Substitutions at the interface of a nanobody with bacterial peptide deformylase

The starting design was a 124-residue nanobody that lay against the N-terminal region of bacterial peptide deformylase, mainly through CDR3. Structures and outcomes alike were computed rather than measured, so every statement about binding is a prediction from a modeled interface.

Target sequence: MAILKIAQMGHPILRAVAAPVDPAEILEPGFQELLNDMVETLRDYDGAGLAAPQVREGIQVVAIEVRHNRRYPEAPTIPLTILINPQVTTLTDERVAGWEGCLSLPKLRGLVGRHRAVEVEALDRNGRPVRFCAEGFFATVVQHEVDHLRGILFVDRMDDLRTLAFLSEWERYWQTPAPTPCS

Starting nanobody sequence: QVQLVESGGGSVQAGGSLRLSCAASGSTSSIYTMAWFRQAPGKGREGVAVISEDTYYADAVKGRFTISQDNAKNTLYLQMNSLKPEDTAMYYCAAANVYFSRLFGLKPKYLKYWGQGTQVTVSS

Modelled complex:
């Protein structure tokens, strides 16, 4: 198992459209090793999610797991969720604002509006079909990670770029004691 | 949209060397993976070498073949040393709009653009 190198904004892979994975290859040992390495990388960086393009693999794979993540301290926990070839359908026009960060935009935070609920269709890590609804913070993470598969970064989704901030300034001035849940 | 043209094929005796070239033209600014494949008579296309951010090689050619590219000239190369009769095949240049690692860049299914091929024949 290895910690994979993260591509940072400016790297062309973050703007390319990722290729679908052939389901027949999911159970191959090499593919499972990649999934394990992505999970180890996600955990090492204490992130909520990671998309394969961020680790220089141009395929439609995302990994999501929310434990006590410093980037999202008030977020609910999300068990390890691997989505292969995900399709996301919005379930509501209602949008919620939340502060987002990205491993590919280190030390940056921005306020982003996301749909409150989405439906997800995908294959799991064993190549089995899964279909579920995600709401709230889970929906935000799903939309964020699936955007990477389309070459979209959270800065592209910001309504007001004046909210883009370096992490240290955000921690000082915008992360308030009164709870403002980040979705 | 992307055209790939191979050259440099030919006949050589075992132990010899050849250098293949592949010229890319058209909408090349979004090509992130280039690769060499080969096909012996009666067999499927197999991956030989791929270059994206890193290079990867099929086990059968490691240490003998070197893939490289000149991005300024949109040209891919394959330096083939210590050639063996089993290297005899039609060699194809291939490309994709996506970065791939060794897992995918050596699989023909993931490459979008293909050249017409150049024959390499290695005699005993």
């Amino acid at each position: 198992m290895a910690i994979l190198k993260i591509a940072q904004m400016g790297h062309p892979i973050l703007r390319a459209v990722a290729a679908p994975v052939d389901p027949a290859e999911i159970l191959e040992p090499g593919f499972q090793e990649l999934l394990n390495d992505m999970v180890e990388t996600l955990r090492d960086y204490d992130g909520a999610g990671l998309a394969a393009p961020q680790v220089r693999e141009g395929i439609q794979v995302v990994a999501i797991e929310v434990r006590h993540n410093r980037r999202y301290p008030e977020a609910p926990t999300i068990p390890l969720t691997i989505l292969i070839n995900p399709q996301v359908t919005t379930l509501t026009d209602e949008r919620v604002a939340g502060w987002e960060g990205c491993l590919s935009l280190p030390k940056l935070r921005g306020l982003v509006g996301r749909h409150r609920a989405v439906e997800v269709e995908a294959l799991d890590r064993n190549g089995r079909p899964v279909r579920f609804c995600a709401e709230g913070f889970f929906a935000t993470v799903v939309q964020h990670e699936v955007d990477h598969l389309r070459g979209i970064l959270f800065v592209d989704r910001m309504d007001d770029l004046r909210t883009l901030a370096f992490l240290s300034e955000w921690e000082r001035y915008w992360q308030t004691p009164a709870p403002t849940p980040c979705s | 949209q992307v055209q790939l043209v191979e050259s440099g094929g030919g006949s050589v005796q075992a132990g010899g060397s050849l250098r293949l070239s592949c010229a890319a033209s058209g909408s090349t600014s979004s090509i992130y993976t280039m690769a060499w494949f080969r096909q012996a008579p009666g067999k499927g296309r197999e991956g030989v070498a791929v270059i994206s951010e890193d290079t990867y090689y099929a086990d059968a050619v490691k240490g003998r073949f070197t893939i490289s590219q000149d991005n300024a000239k949109n040209t891919l190369y394959l330096q083939m040393n210590s050639l063996k009769p089993e290297d005899t095949a039609m060699y194809y240049c291939a490309a994709a709009n996506v970065y791939f690692s060794r897992l995918f860049g050596l699989k023909p299914k993931y490459l979008k653009y293909w050249g017409q091929g150049t024959q390499v024949t290695v005699s005993s």

Residues are numbered sequentially along each chain, not by an antibody scheme. CDR3 stretched from the target's His11, Pro12 and Ile13, across its Glu57–Ile59 loop, to its Phe31 and the acidic Asp22, Glu25 and Glu28. CDR1 touched the target's Pro12, and CDR2 its His11 and Arg56. Each candidate was compared with the parent sequence, the best design up to that point. All substitutions were in the nanobody.

The first candidate, L103F, replaced a leucine resting on the target's Gly30 and Leu34. Predicted affinity increased, and the substitution was kept. Phe103 lay against the target's Glu25, Glu28, Gly30 and Phe31, suggesting that a flat ring covered the surface around the glycine more fully.

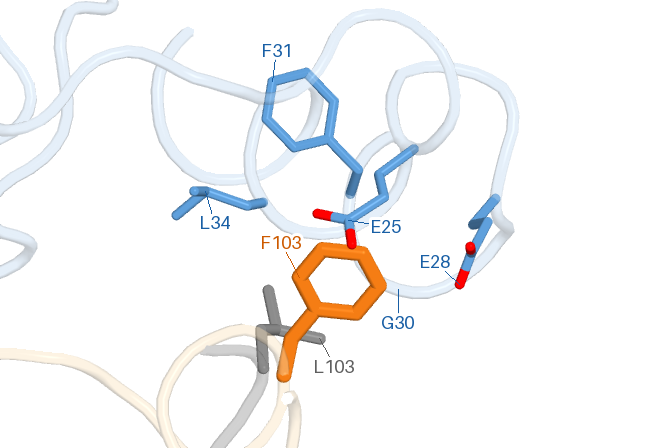
L103F (old side chain gray, new orange) with target residues Glu25, Glu28, Gly30, Phe31 and Leu34 (blue). Dashes in these pictures mark polar contacts in a single prediction; the discussion ignores those that don't recur across predictions.

Y99L/F100M/F103Y altered that ring and two others. Tyr99 had packed against the target's His11, Pro12 and Ile13, with a backbone hydrogen bond to Gly58, while Phe100 met the target's Ala19 and Ile59. The candidate ranked far worse and could not be placed reliably. Lost aromatic packing was a plausible cause, though no single substitution could be blamed.

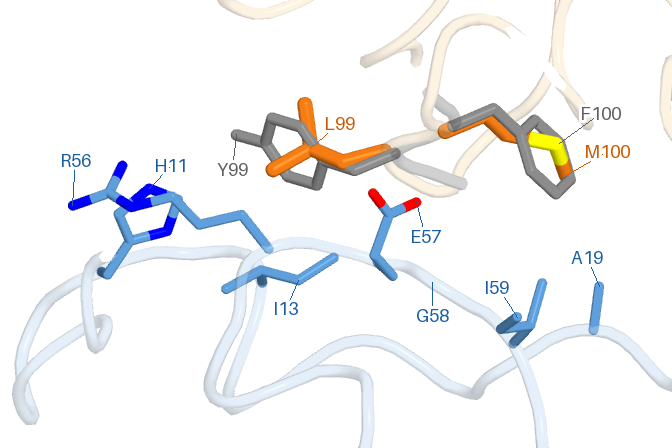
Y99L and F100M with target residues including His11, Ile13, Ala19 and Ile59.

E53Q/Y99R/F103N changed Tyr99 and Phe103 along with Glu53, which hydrogen-bonded to the target's His11 and formed a salt bridge with its Arg56. The combination was predicted to be strongly deleterious, and its binding mode was uncertain. Removing an acid and adding a base near that arginine may have compounded the loss of the rings.

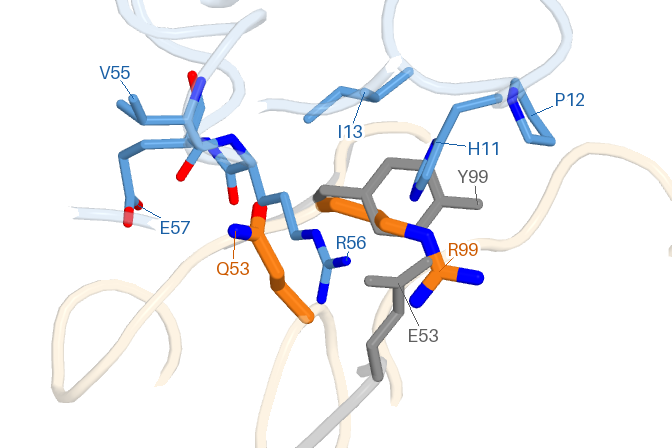
Y99R and E53Q, overlaid on the parent pose, near target His11, Pro12, Ile13 and Arg56.

In K107N/Y110F, the original lysine touched the target's Glu25 and paired with Glu28, and the tyrosine hydrogen-bonded to the target's Glu25 and Asp22 backbone. Predicted affinity decreased sharply, and no dependable pose emerged. Phenylalanine lacks tyrosine's hydrogen-bonding hydroxyl, a possible explanation, although the lysine's charge disappeared at the same time.

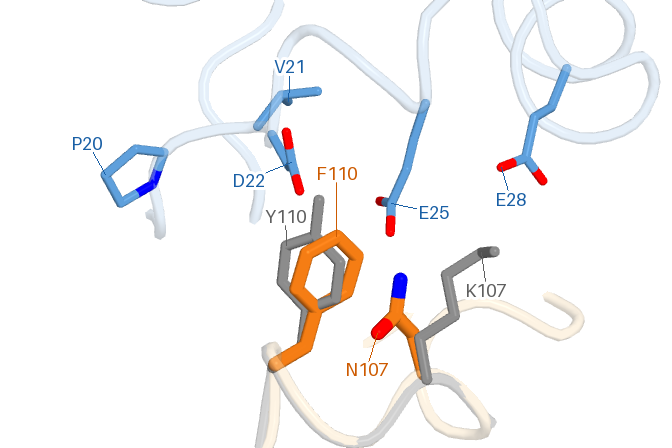
Y110F and K107N, overlaid on the parent pose, near target Asp22, Glu25 and Glu28.

F103N/Y110W exchanged the ring over the target's Gly30 and the tyrosine bonded to its Asp22 and Glu25. This candidate ranked worse. Asn103 made no lasting contact, and Trp110 packed against the target's Val21, Glu25 and Ile59 without the former hydrogen bonds. The nanobody's Ser101 gained contacts with target Arg56, but Phe100 left target Ala19 and Ile59, suggesting that CDR3 had shifted.

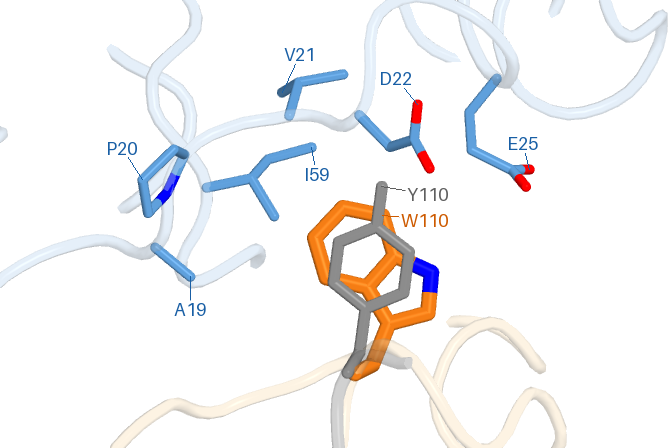
Y110W with target residues including Val21, Asp22, Glu25 and Ile59.

F104D replaced a phenylalanine seated against the target's Phe31 and Ile59. It was computed to be highly unfavorable, leaving the complex without a well-defined pose. A carboxylate would be costly to bury on this hydrophobic patch and might also be repelled by the target's Glu57.

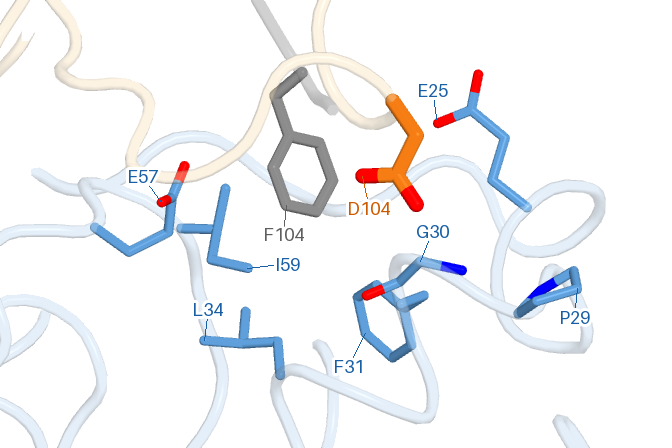
F104D, overlaid on the parent pose, near target Phe31, Leu34, Glu57 and Ile59.

Y99T/F104K changed the same phenylalanine together with the tyrosine covering the target's His11, Pro12 and Ile13. The pair was expected to hurt severely, and the nanobody's placement was again uncertain. Lysine probably suited the hydrophobic patch no better than aspartate, although the small threonine could have shared responsibility.

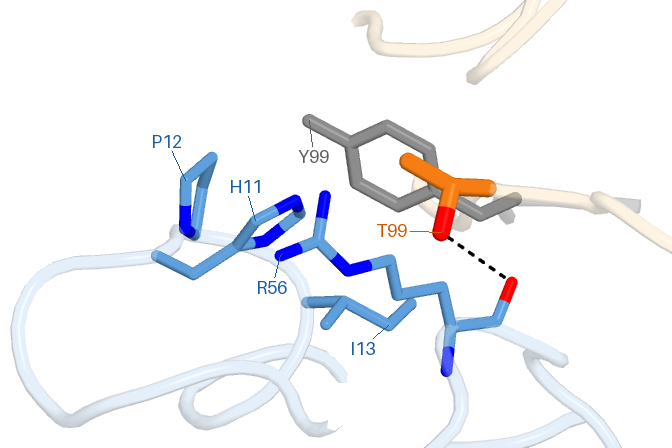
Y99T with target His11, Pro12, Ile13 and Arg56.

T55A/Y99F combined a change at Thr55, which had no stable target contact, with another at that tyrosine. The candidate ranked better and became the parent sequence. Ala55 stayed off the target, and Phe99 retained the tyrosine's packing and backbone bond to target Gly58. The hydroxyl therefore seemed dispensable, but the contacts did not explain the gain.

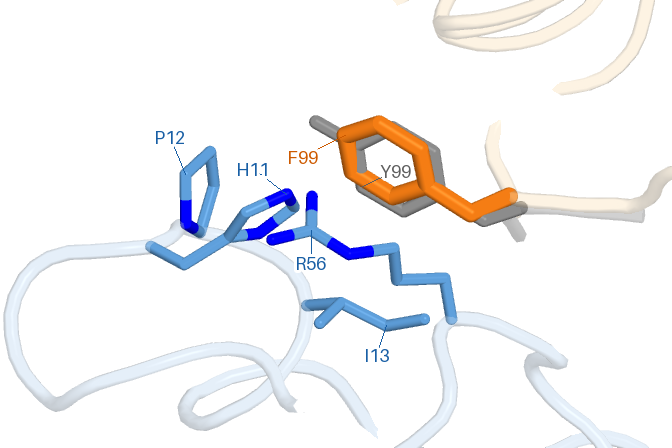
Y99F with target His11, Pro12, Ile13 and Arg56.

F103W/F104Q altered neighboring rings, the first then on the target's Glu25, Glu28 and Gly30, the second on its Phe31, Leu34, Glu57 and Ile59. Predicted affinity decreased. Trp103 covered the target's Gly30, Phe31 and Leu34, whereas Gln104 reached only Ile59. The nanobody's Arg102 gained a salt bridge to target Glu57, but neither this nor the larger ring apparently compensated for the lost packing.

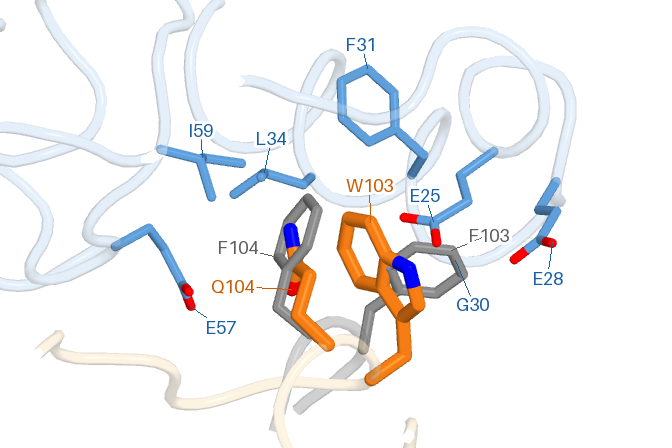
F103W and F104Q with target residues including Gly30, Phe31, Leu34 and Ile59.

E53D/K109N shortened the acid facing the target's His11 and Arg56 and replaced a lysine salt-bridged to its Asp22 and Glu25. The pair was predicted to be beneficial and was carried forward. Asp53 preserved the hydrogen bond and salt bridge, while Asn109 hydrogen-bonded to target Glu25. Shorter side chains may have cost less to immobilize, though their contributions were not separated.

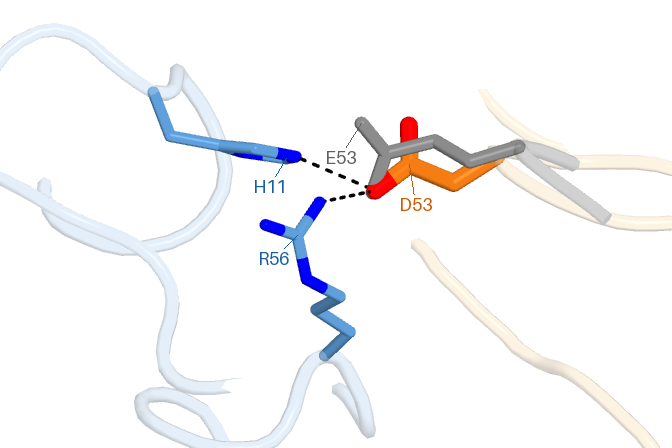
E53D with target His11 and Arg56.

Y110L removed the tyrosine that packed against target Glu25 and hydrogen-bonded to it and to the target's Asp22 backbone. The result was a large decrease in predicted affinity. Leu110 only grazed the target's Pro20. Together with the phenylalanine and tryptophan candidates, this suggested that the position needed both a ring and a suitably placed hydroxyl.

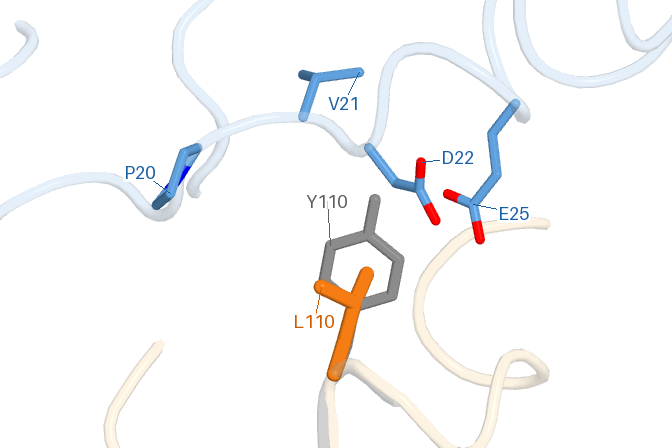
Y110L with target Pro20, Val21, Asp22 and Glu25.

V98L lengthened a side chain that touched the target's Gly58. It was computed to be favorable and entered the parent sequence. Leu98 reached the target's Ala19, while the nanobody's Phe100 took up contact with Gly58, so the two probably filled the space between these target loops more closely.

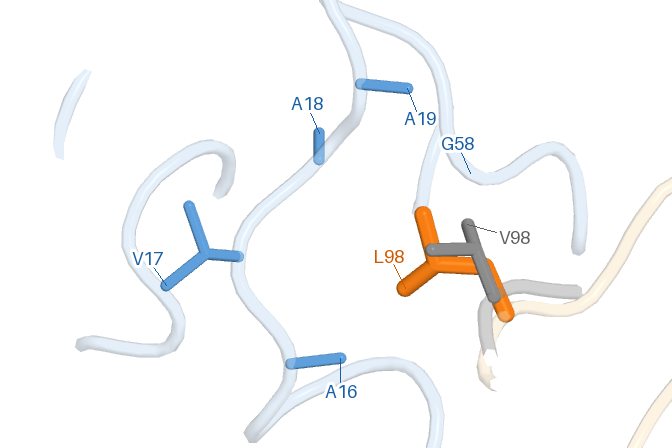
V98L with target Ala16, Val17, Ala18, Ala19 and Gly58.

Y32F/F99L changed the CDR1 tyrosine on the target's Pro12 and the phenylalanine spanning its His11, Pro12 and Ile13. The candidate ranked worse. Phe32 still met the proline. Leu99 kept the backbone bond to target Gly58 and touched Ile13 and Arg56, but lost His11 and Pro12, making the missing ring the likelier cause.

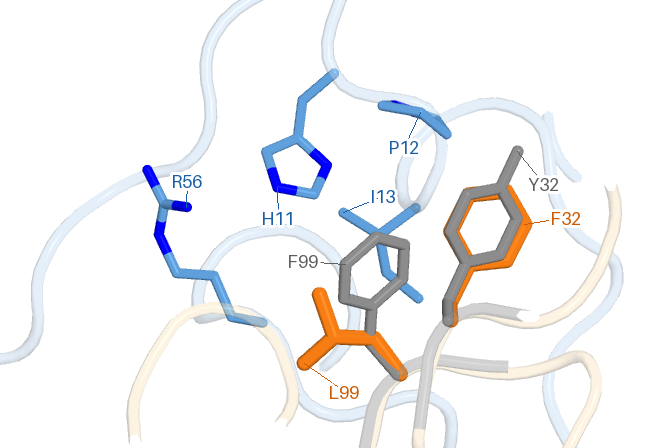
F99L and Y32F with target His11, Pro12, Ile13 and Arg56.

R102K exchanged an arginine then salt-bridged to the target's Asp37. It was predicted to be neutral and was not adopted. Lys102 merely brushed target Glu57, and the nanobody's Phe100 lost contact with target Ala19. The salt bridge thus appeared to contribute little.

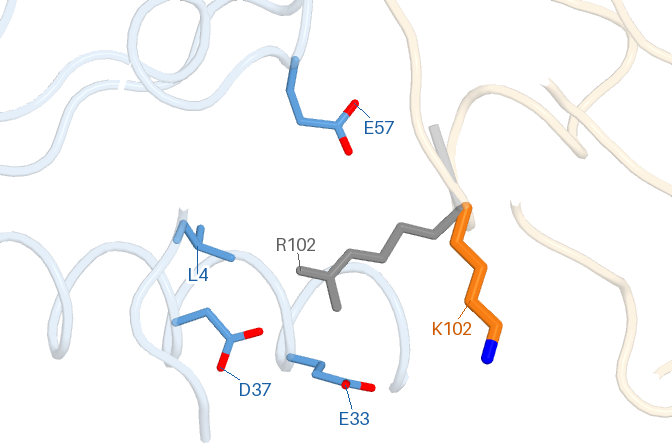
R102K with target Leu4, Glu33, Asp37 and Glu57.

Y32F/L98N/K107G replaced residues that had met the target's Pro12, Ala19 and Glu28, respectively, the last through a salt bridge. Predicted affinity increased, and all three were retained. Phe32 stayed on the proline, Asn98 hydrogen-bonded to the target's Val17 backbone, and Gly107 made no persistent contact. The nanobody's Tyr110 lost its bond to target Asp22 but gained packing against Ala19 and Ile59. The new hydrogen bond or a resettled loop may have helped, although no substitution could be credited alone.

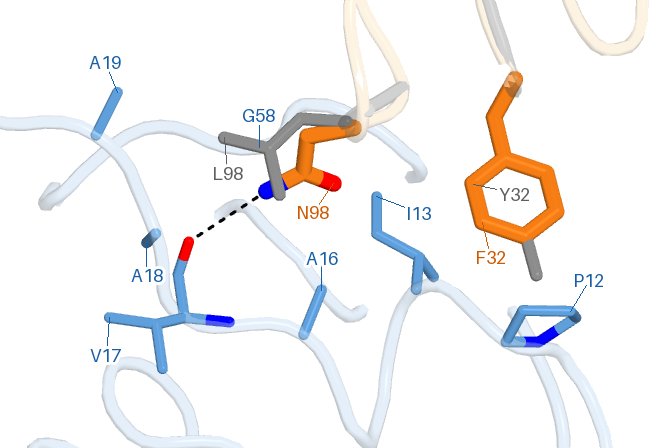
L98N and Y32F with target residues including Pro12, Val17 and Ala19.

F100R/Y110N changed two rings that both packed on the target's Ala19 and Ile59, with Phe100 also touching its Gly58 and Tyr110 bonding to its Glu25. The candidate ranked much worse. Arg100 paired with target Glu57 and still touched Ile59, but Asn110 scarcely reached Glu25. The nanobody's Asn98 switched from the target's Val17 backbone to that of Gly58, and Phe103 left target Glu25 and Glu28. A salt bridge was apparently a poor exchange for the aromatic packing.

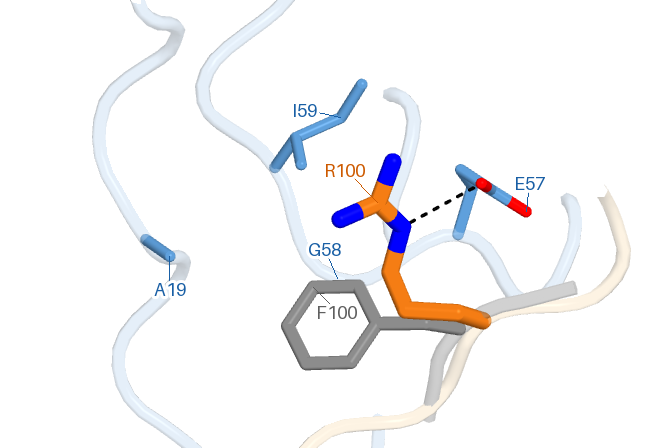
F100R with target Ala19, Glu57, Gly58 and Ile59.

The best design overall carried Y32F/E53D/T55A/V98N/Y99F/L103F/K107G/K109N relative to the start. It ranked far better than the starting design, and its interface was modeled with confidence.

Final nanobody sequence: QVQLVESGGGSVQAGGSLRLSCAASGSTSSIFTMAWFRQAPGKGREGVAVISDDAYYADAVKGRFTISQDNAKNTLYLQMNSLKPEDTAMYYCAAANNFFSRFFGLGPNYLKYWGQGTQVTVSS

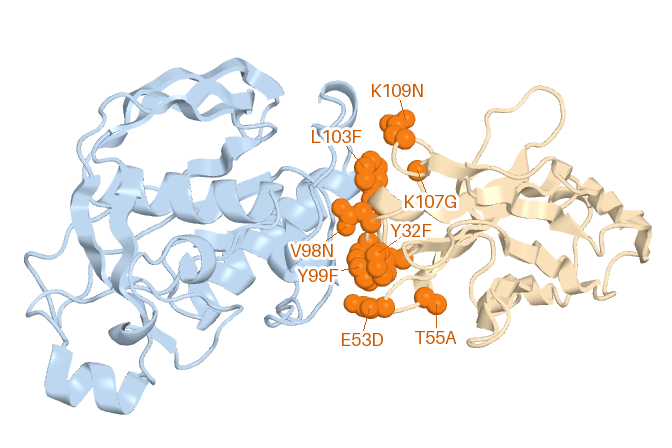
The final complex, with the target pale blue, the nanobody pale orange and side chains that differ from the start as orange spheres.

The predictions favored a binder built around aromatic CDR3 residues. These were phenylalanines at position 99 over the target's His11–Ile13, at 100 against its Ala19 and Ile59, at 103 over its Gly30 and at 104 against its Phe31 and Ile59, together with a tyrosine at 110 that hydrogen-bonded to its Glu25. The evidence was most direct for positions 103, 104 and 110, each of which was changed alone.

Around this core, the favored design placed a short acid at 53 beside the target's His11 and Arg56, Ser101 against its Glu57, and asparagines at 98 and 109 to bond with its Val17 backbone and Glu25. Despite the acidic target surface, salt bridges from nanobody positions 102, 107 and 109 appeared dispensable. The predictions argued mainly against putting a charged or polar residue at 104, giving up the tyrosine at 110, or trading the other CDR3 rings for aliphatic or polar side chains.